# Designing a minibinder against peptide deformylase

Peptide deformylase is a metalloenzyme that removes the formyl group from the first methionine of newly made proteins.

Target sequence: MAIRNIRKIGDDVLRKKCKEITEITPRDLVLIKDMAETMYAADGVGLAAPQVGILKRLFVIDIRDEEGLMVFINPEILETSGSQIDDEGCLSVPGESCEVERPNYVKVRAFNEKGEQFILEAEGLLARAVLHENDHLNGVLYVDYRK

The starting design is a 94-residue helical minibinder: SRAELKREVLAVFRILARNPNPSRRRLRRYYRALRRAARRSRADARSERKIRRLLRRARRRLRDPRSSNERIDRVLQAIAFAMLHAYFGVIYQF

Predicted complex (target, then binder):
């Protein structure tokens, strides 16, 4: 396992669209472990693959609830509803934060590191984390929502 | 001071996050440090209730010899993280 370099705003990789993972390889499993370690070392609650320079539709989340680390491969947003406004920061935009309005609820389908499909219904901070990380897979940064 | 409390809570959080398998004795020491810091801190009522609930959960698990140190470690990390946000204004980083 290794700490990976977190790419910062201005790096073109953060603006590219990620490609689906068609087969989970041993190399992908190493990437997932490295991403989790990188997220934890930075005191983060989420990290998407493009933030470490890899254009794959993959992110990890741990908001420090009882669920622990969650791995999302090929995530698909099925439903959103409601609204919340709260401060967001991003590991790729160090030293910055701003209020971002997002849905309060999200329903997301993804695969875990074992290749098993799951559906997560999330609210609040977890919903914000899912939506923030999913934006990274489409080249969207939270600063794009600044008023 | 508030800055000193923040530094202490952050130190506990980072130690727990970076050093797997702490002993039960060390986990009790970290629990006591977080409880002490929480008693000297103020936030909104909802955050106070969440942190108090987590502190009670940590105490229960520390008293239960069948609870794993890993589970206790996770609860202590959750407490420290919640305190950093609620008491000291640390912004969640995604």
């Amino acid at each position: 396992m290794a700490i990976r370099n977190i790419r910062k705003i201005g790096d073109d990789v953060l603006r590219k669209k990620c490609k689906e993972i068609t087969e989970i390889t041993p190399r992908d499993l190493v990437l997932i472990k490295d991403m989790a370690e990188t997220m934890y070392a930075a005191d983060g609650v989420g990290l998407a693959a493009p933030q470490v320079g890899i254009l794959k539709r993959l992110f990890v989340i741990d908001i420090r609830d009882e669920e622990g680390l969650m791995v999302f491969i090929n995530p698909e947003i099925l439903e959103t509803s409601g609204s919340q406004i709260d401060d967001e920061g991003c590991l790729s935009v160090p030293g910055e934060s701003c209020e971002v309005e997002r849905p309060n609820y999200v329903k997301v389908r993804a695969f875990n590191e074992k290749g098993e499909q799951f559906i997560l219904e999330a609210e609040g901070l977890l919903a914000r984390a899912v939506l923030h990380e999913n934006d990274h897979l489409n080249g969207v940064l939270y600063v794009d929502y600044r008023k | 001071s508030r800055a000193e409390l923040k530094r202490e809570v952050l130190a506990v959080f980072r130690i727990l996050a970076r050093n797997p398998n702490p002993s039960r004795r060390r986990l009790r020491r970290y629990y006591r440090a977080l409880r002490r810091a929480a008693r000297r801190s103020r936030a909104d009522a909802r955050s106070e209730r969440k942190i108090r609930r987590l502190l009670r959960r940590a105490r229960r698990r520390l008293r239960d010899p069948r609870s794993s140190n890993e589970r206790i470690d996770r609860v202590l990390q959750a407490i420290a993280f919640a305190m950093l946000h609620a008491y000291f204004g640390v912004i969640y980083q995604f």

The site on the target includes the stretch from Y40 to G46, a loop from D62 to E66, the segment from D87 to L91, and a helix bearing L125, R128, A129 and H132. All structures and binding outcomes here come from computation rather than measurement. Each variant is made from the best design so far and compared with it, and substitutions always refer to the binder.

## Helix 1 beside target D43

What does R14→W do in helix 1? It leaves predicted binding about the same, so R14 stays. Arginine forms a salt bridge with target D43, whereas tryptophan only grazes that residue. The charge pair appears dispensable in this design.

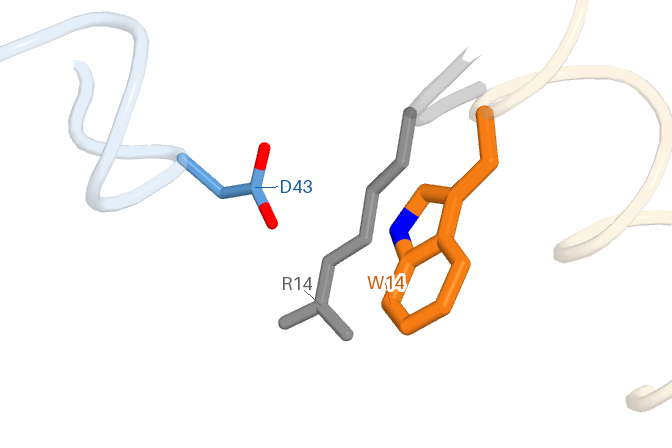
R14→W beside target D43, with the old side chain in gray, the new one in orange and target residues in blue. Only one of the repeated predictions is pictured each time, with dashes for its possible hydrogen bonds; the text goes by what most predictions agree on, which may be fewer bonds.

How does the neighboring F13→W fare? It scores level with the starting design and is not kept. Both rings rest against target D43 and R64. Tryptophan, with its ring NH, adds a hydrogen bond to D43, but this brings no computed benefit.

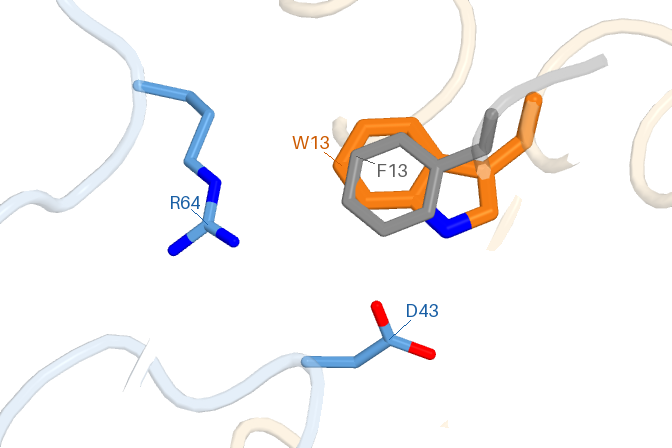
F13→W with target D43 and R64.

## The C-terminal tail

What happens with Y92→L in the binder's tail? The substitution is predicted to weaken binding and is dropped. Tyrosine lies against target V45 and L125, and its backbone hydrogen-bonds to that of target G89. Leucine keeps the bond and the L125 contact but no longer reaches V45. That loss is the visible difference, though it need not be the cause.

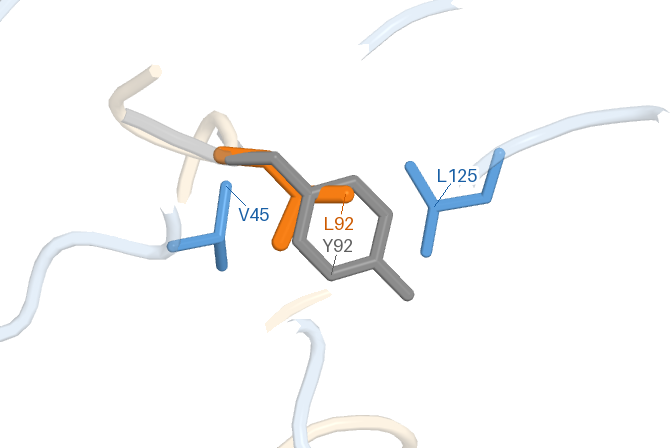
Y92→L with target V45 and L125.

Does Q93→R make a difference? It is computed to be neutral, and glutamine stays. Both residues pair with the backbone of target V45 and lie against target G89 and L91. The longer arginine trades a hydrogen bond to the target's C90 backbone for one to its E96 backbone. Binder V75 and F94 also gain contacts, with target E66 and Q51 respectively, to no net effect.

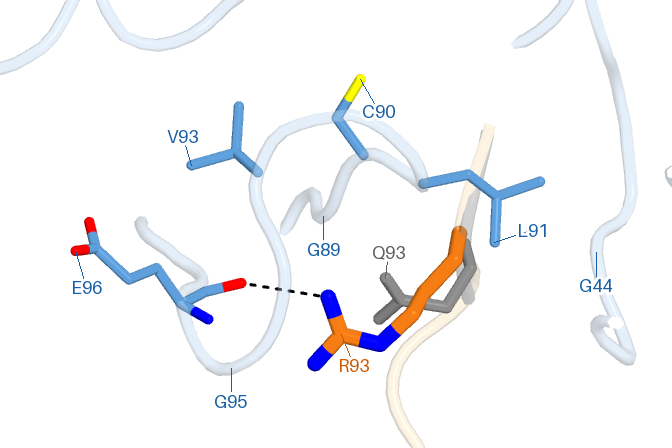
Q93→R with target residues including G89, C90, L91 and E96.

What about F94→I at the very tip? It scores about the same and is set aside. Phenylalanine occupies a pocket lined by target V45, E88, L125, R128, A129 and H132. Isoleucine touches all of these except L125 and keeps the backbone bond to target G89, while losing the one to target L91. Binder Y92 also leaves V45. A smaller hydrophobic group seems to fill the pocket adequately.

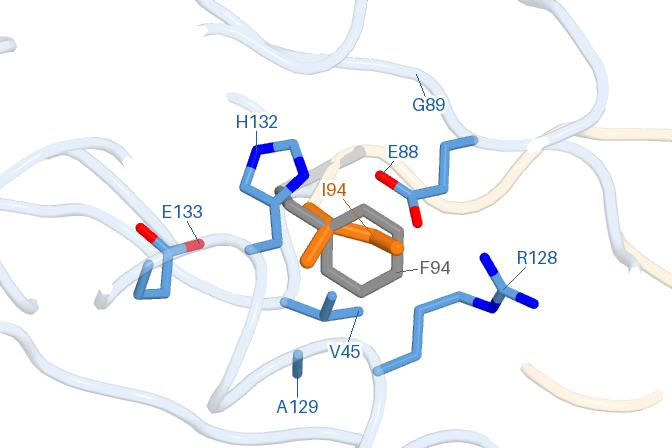
F94→I among target V45, E88, R128, A129 and H132.

How does Q93→K compare? Predicted binding is essentially unchanged, so the starting design remains in place. Lysine gives up the contacts with target G89 and C90 but retains the V45 backbone pairing and still touches target L91. Glutamine, arginine and lysine all share that pairing, which suggests that the main chain matters more here than the side chain's tip.

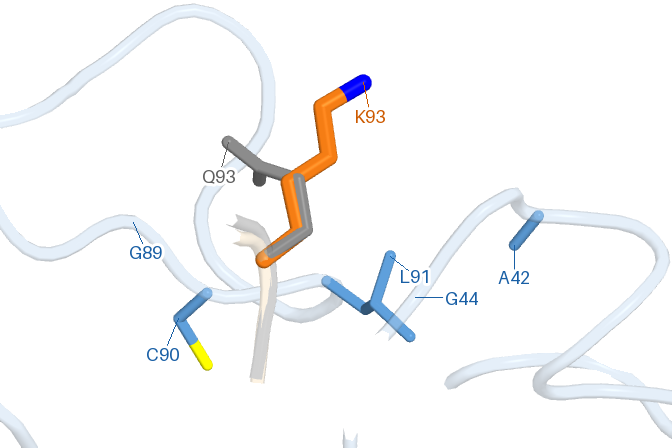
Q93→K with target G89, C90 and L91.

## Helices 4 and 1 along the target's loops

What is the effect of R74→Y in helix 4? It is computed to be neutral and is not adopted. Arginine makes a salt bridge with target D62 and a hydrogen bond to the target's D65 backbone, while tyrosine makes no lasting contact. As at position 14, a salt bridge can go with little predicted cost.

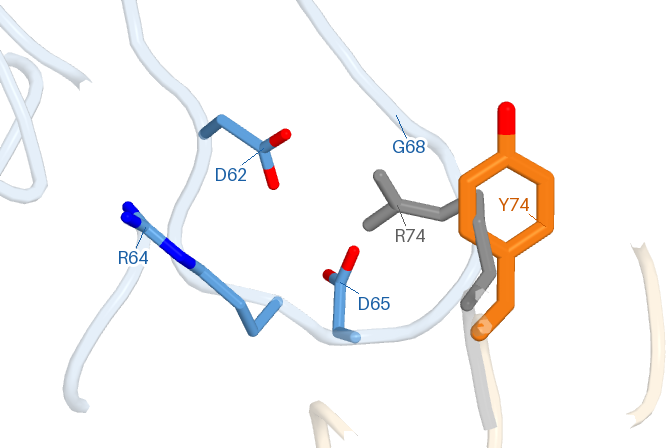
R74→Y near target D62, R64 and D65.

What does A17→S bring to helix 1? It is predicted to strengthen binding greatly, and this variant becomes the best design so far. Alanine has no stable contact, but serine adds a hydroxyl and hydrogen-bonds to target R64. Nearby, binder R14 now nestles against target D43, while binder R18 settles on target A41 and bonds to the backbone of target Y40. A small polar group probably helps seat this whole stretch of helix.

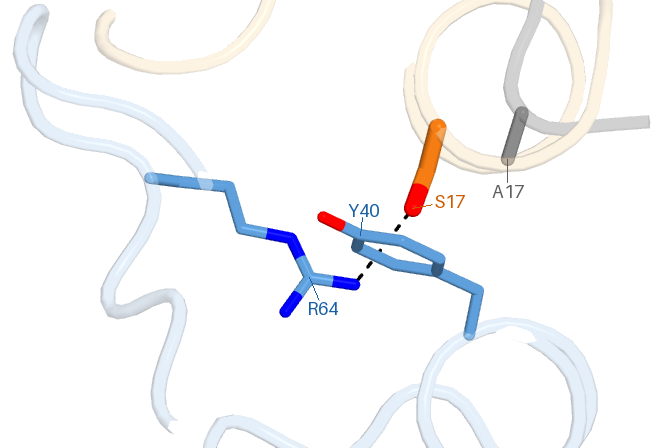
A17→S with target Y40 and R64.

And R18→L, one residue along? This variant scores below the best design so far, so R18 stays. Arginine hydrogen-bonds to the backbones of target Y40 and A41, rests on A41 and forms a salt bridge with target D43. Leucine only leans on Y40. The likely reason is that this spot offers backbone carbonyls and a carboxylate, which a hydrocarbon side chain cannot bond with.

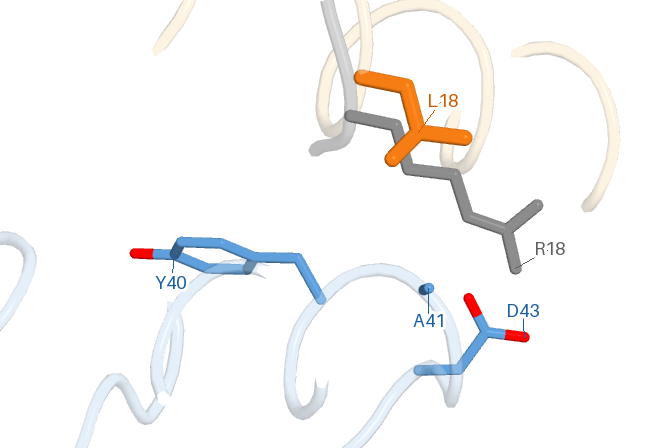
R18→L with target Y40, A41 and D43.

## The pocket and its surrounding rim

What happens when the tail carries Q93→L + F94→H? The pair is computed to be strongly unfavorable and is rejected. The tail shifts by one residue: binder L93 takes over the pocket and the target G89 bond from F94, and position 93 loses its pairing with target V45. Binder H94 moves on to target A42, C90 and L91, its backbone bonding to target Q51, H132 and H136. Despite these new bonds, the shifted arrangement seems to fit less well, though neither substitution can be blamed alone.

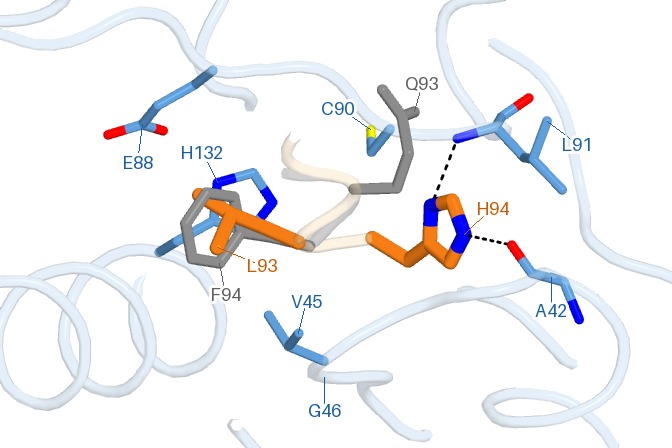
Q93→L + F94→H with target A42, V45, E88, C90, L91 and H132.

How does helix 1 respond to R14→N + S17→Q? The variant scores far below the best design so far and is discarded. Asparagine loses the salt bridge and hardly reaches target D43. Glutamine still hydrogen-bonds to target R64 and adds contacts with target D43 and Y40, but binder F13 loses its packing on D43, and R18 its packing on target A41. The longer residue at 17 may hold the helix away, although the two effects cannot be separated.

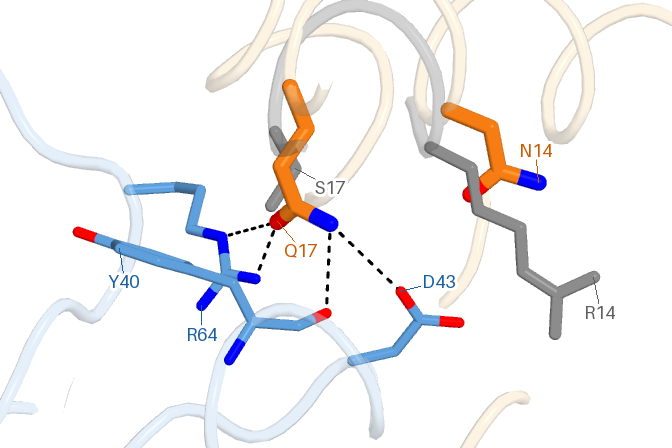
R14→N + S17→Q with target Y40, D43 and R64.

What does the pocket make of F94→Y? Predicted binding holds steady, and phenylalanine is retained. Tyrosine touches the same six pocket residues and keeps the backbone bond to target G89, with further backbone bonds to target Q51 and L91. The added hydroxyl is accommodated but finds no evident partner.

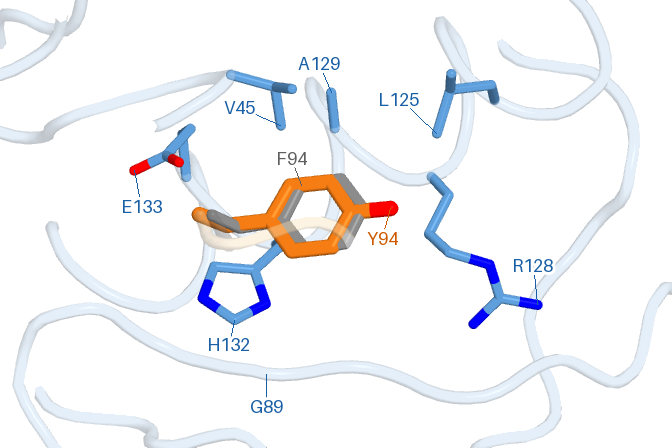
F94→Y with target residues including V45, L125, R128, A129 and H132.

What follows from S17→F + R74→H? Together they are predicted to weaken binding sharply, and neither is kept. Phenylalanine lies on target Y40 and cannot make serine's bond to target R64, while binder R18 loses its bonds to the target's Y40 and A41 backbone. Histidine abandons target D62 and D65 and only brushes E66. Since R74→Y lost those same contacts at little cost, the bulky ring at 17 is the likelier cause, though it is not tested alone.

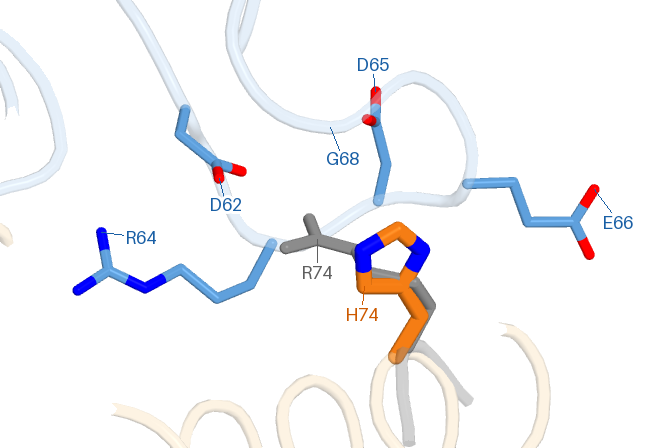
R74→H, one of the two substitutions, near target D62, D65 and E66.

Where does S17→T + Y92→P land? It scores about even with the best design so far, which stays as it is. Threonine has only slight contact with target R64, and binder R18 loses its bond to target Y40. In the tail, proline keeps tyrosine's contacts with target G89 and L125 but not V45, and binder F94 gains a backbone bond to target Q51. Both substitutions could be neutral, or their effects could cancel.

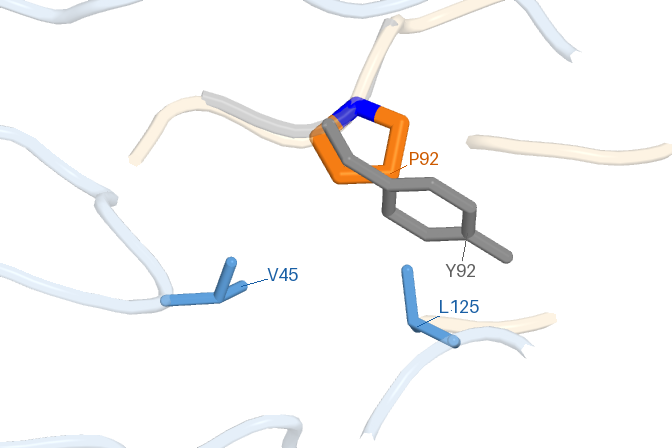
Y92→P, one of the two substitutions, with target V45 and L125.

## Helix 4 and the adjoining tail

What comes of K6→Y + A78→S? The pair is computed to be favorable and is carried forward. Position 6, in helix 1, has no persistent target contact as either residue. In helix 4, alanine barely reaches target R64, whereas serine hydrogen-bonds to its backbone. That bond is a plausible source of the gain, but an indirect contribution from Y6 cannot be excluded.

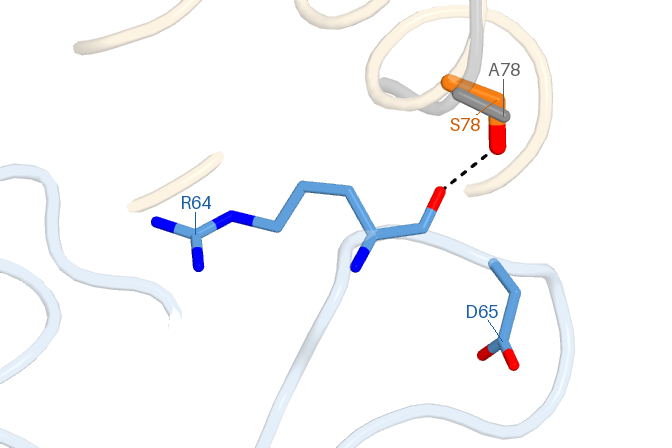
A78→S, one of the two substitutions, with target R64 and D65.

What does Y92→P do by itself in this design? It is predicted to strengthen binding and joins the best design so far. Here tyrosine and proline make the same contacts, a backbone bond to target G89 and packing on target L125. The differences lie elsewhere: binder Q77 meets target R64, binder F81 trades target I63 for L125, and binder F94 bonds to target Q51.

Proline restricts the backbone and may hold the tail in a suitable shape. That would fit the poorer result for leucine, which makes the same direct contacts without the restraint. It also hints that S17→T offset a gain in the earlier pair, although the rest of the design differs.

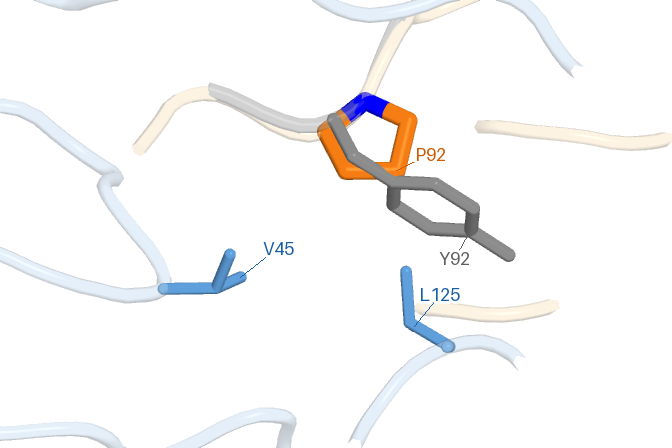
Y92→P with target V45 and L125.

How does R61→K + S78→D fare? It is computed to be unfavorable, so both are left out. In helix 3, arginine forms a salt bridge with target E66 that lysine does not maintain. Aspartate at 78 bonds to target R64 only backbone to backbone, and brings a negative charge near an already acidic loop. Either change could account for the decline.

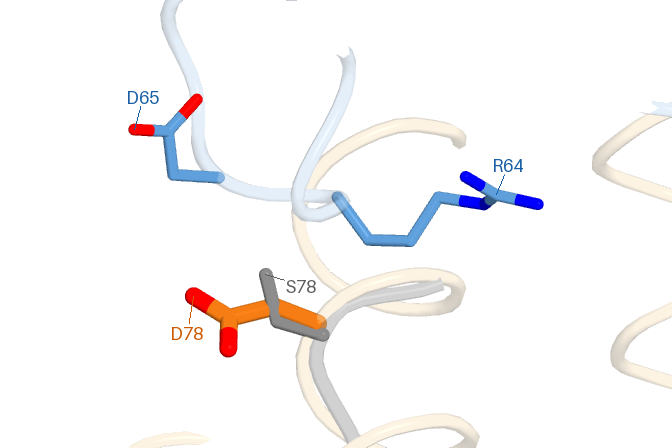
S78→D, one of the two substitutions, with target R64 and D65.

## The whole interface

The best design overall carries K6→Y + A17→S + A78→S + Y92→P. It scores far above the starting design, and its interface is modelled with confidence.

Final sequence: SRAELYREVLAVFRILSRNPNPSRRRLRRYYRALRRAARRSRADARSERKIRRLLRRARRRLRDPRSSNERIDRVLQSIAFAMLHAYFGVIPQF

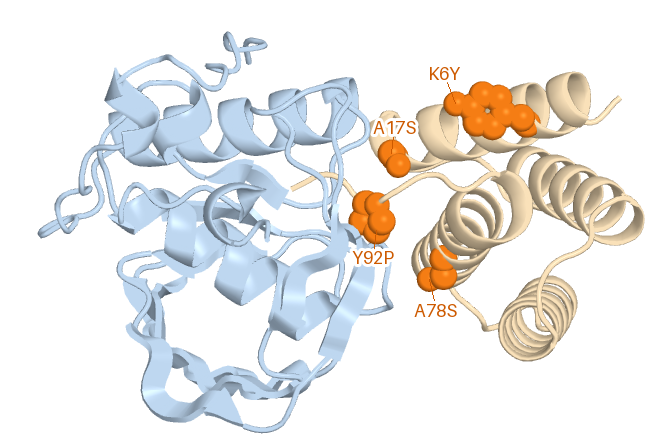
The final complex, with the target in pale blue, the binder in pale orange and side chains that differ from the start as orange spheres.

Against this target, the predictions favor small hydrogen-bonding side chains around its R64: serine at binder position 17, most clearly, and probably at 78. They also favor arginine at 18, where it can reach the target's Y40 and A41 backbone and D43. The salt bridges from binder positions 14 and 74 appear individually dispensable, and either phenylalanine or tryptophan serves at 13.

In the tail, the predictions favor proline at 92, a residue at 93 that preserves backbone pairing with target V45 (glutamine, arginine or lysine), and a hydrophobic or aromatic group at 94 (phenylalanine, isoleucine or tyrosine) for the pocket. They disfavor leucine at 18 or 92. On the less certain evidence of paired substitutions, they also argue against large residues at 17, changes that shift the tail's register, and aspartate at 78 combined with lysine at 61.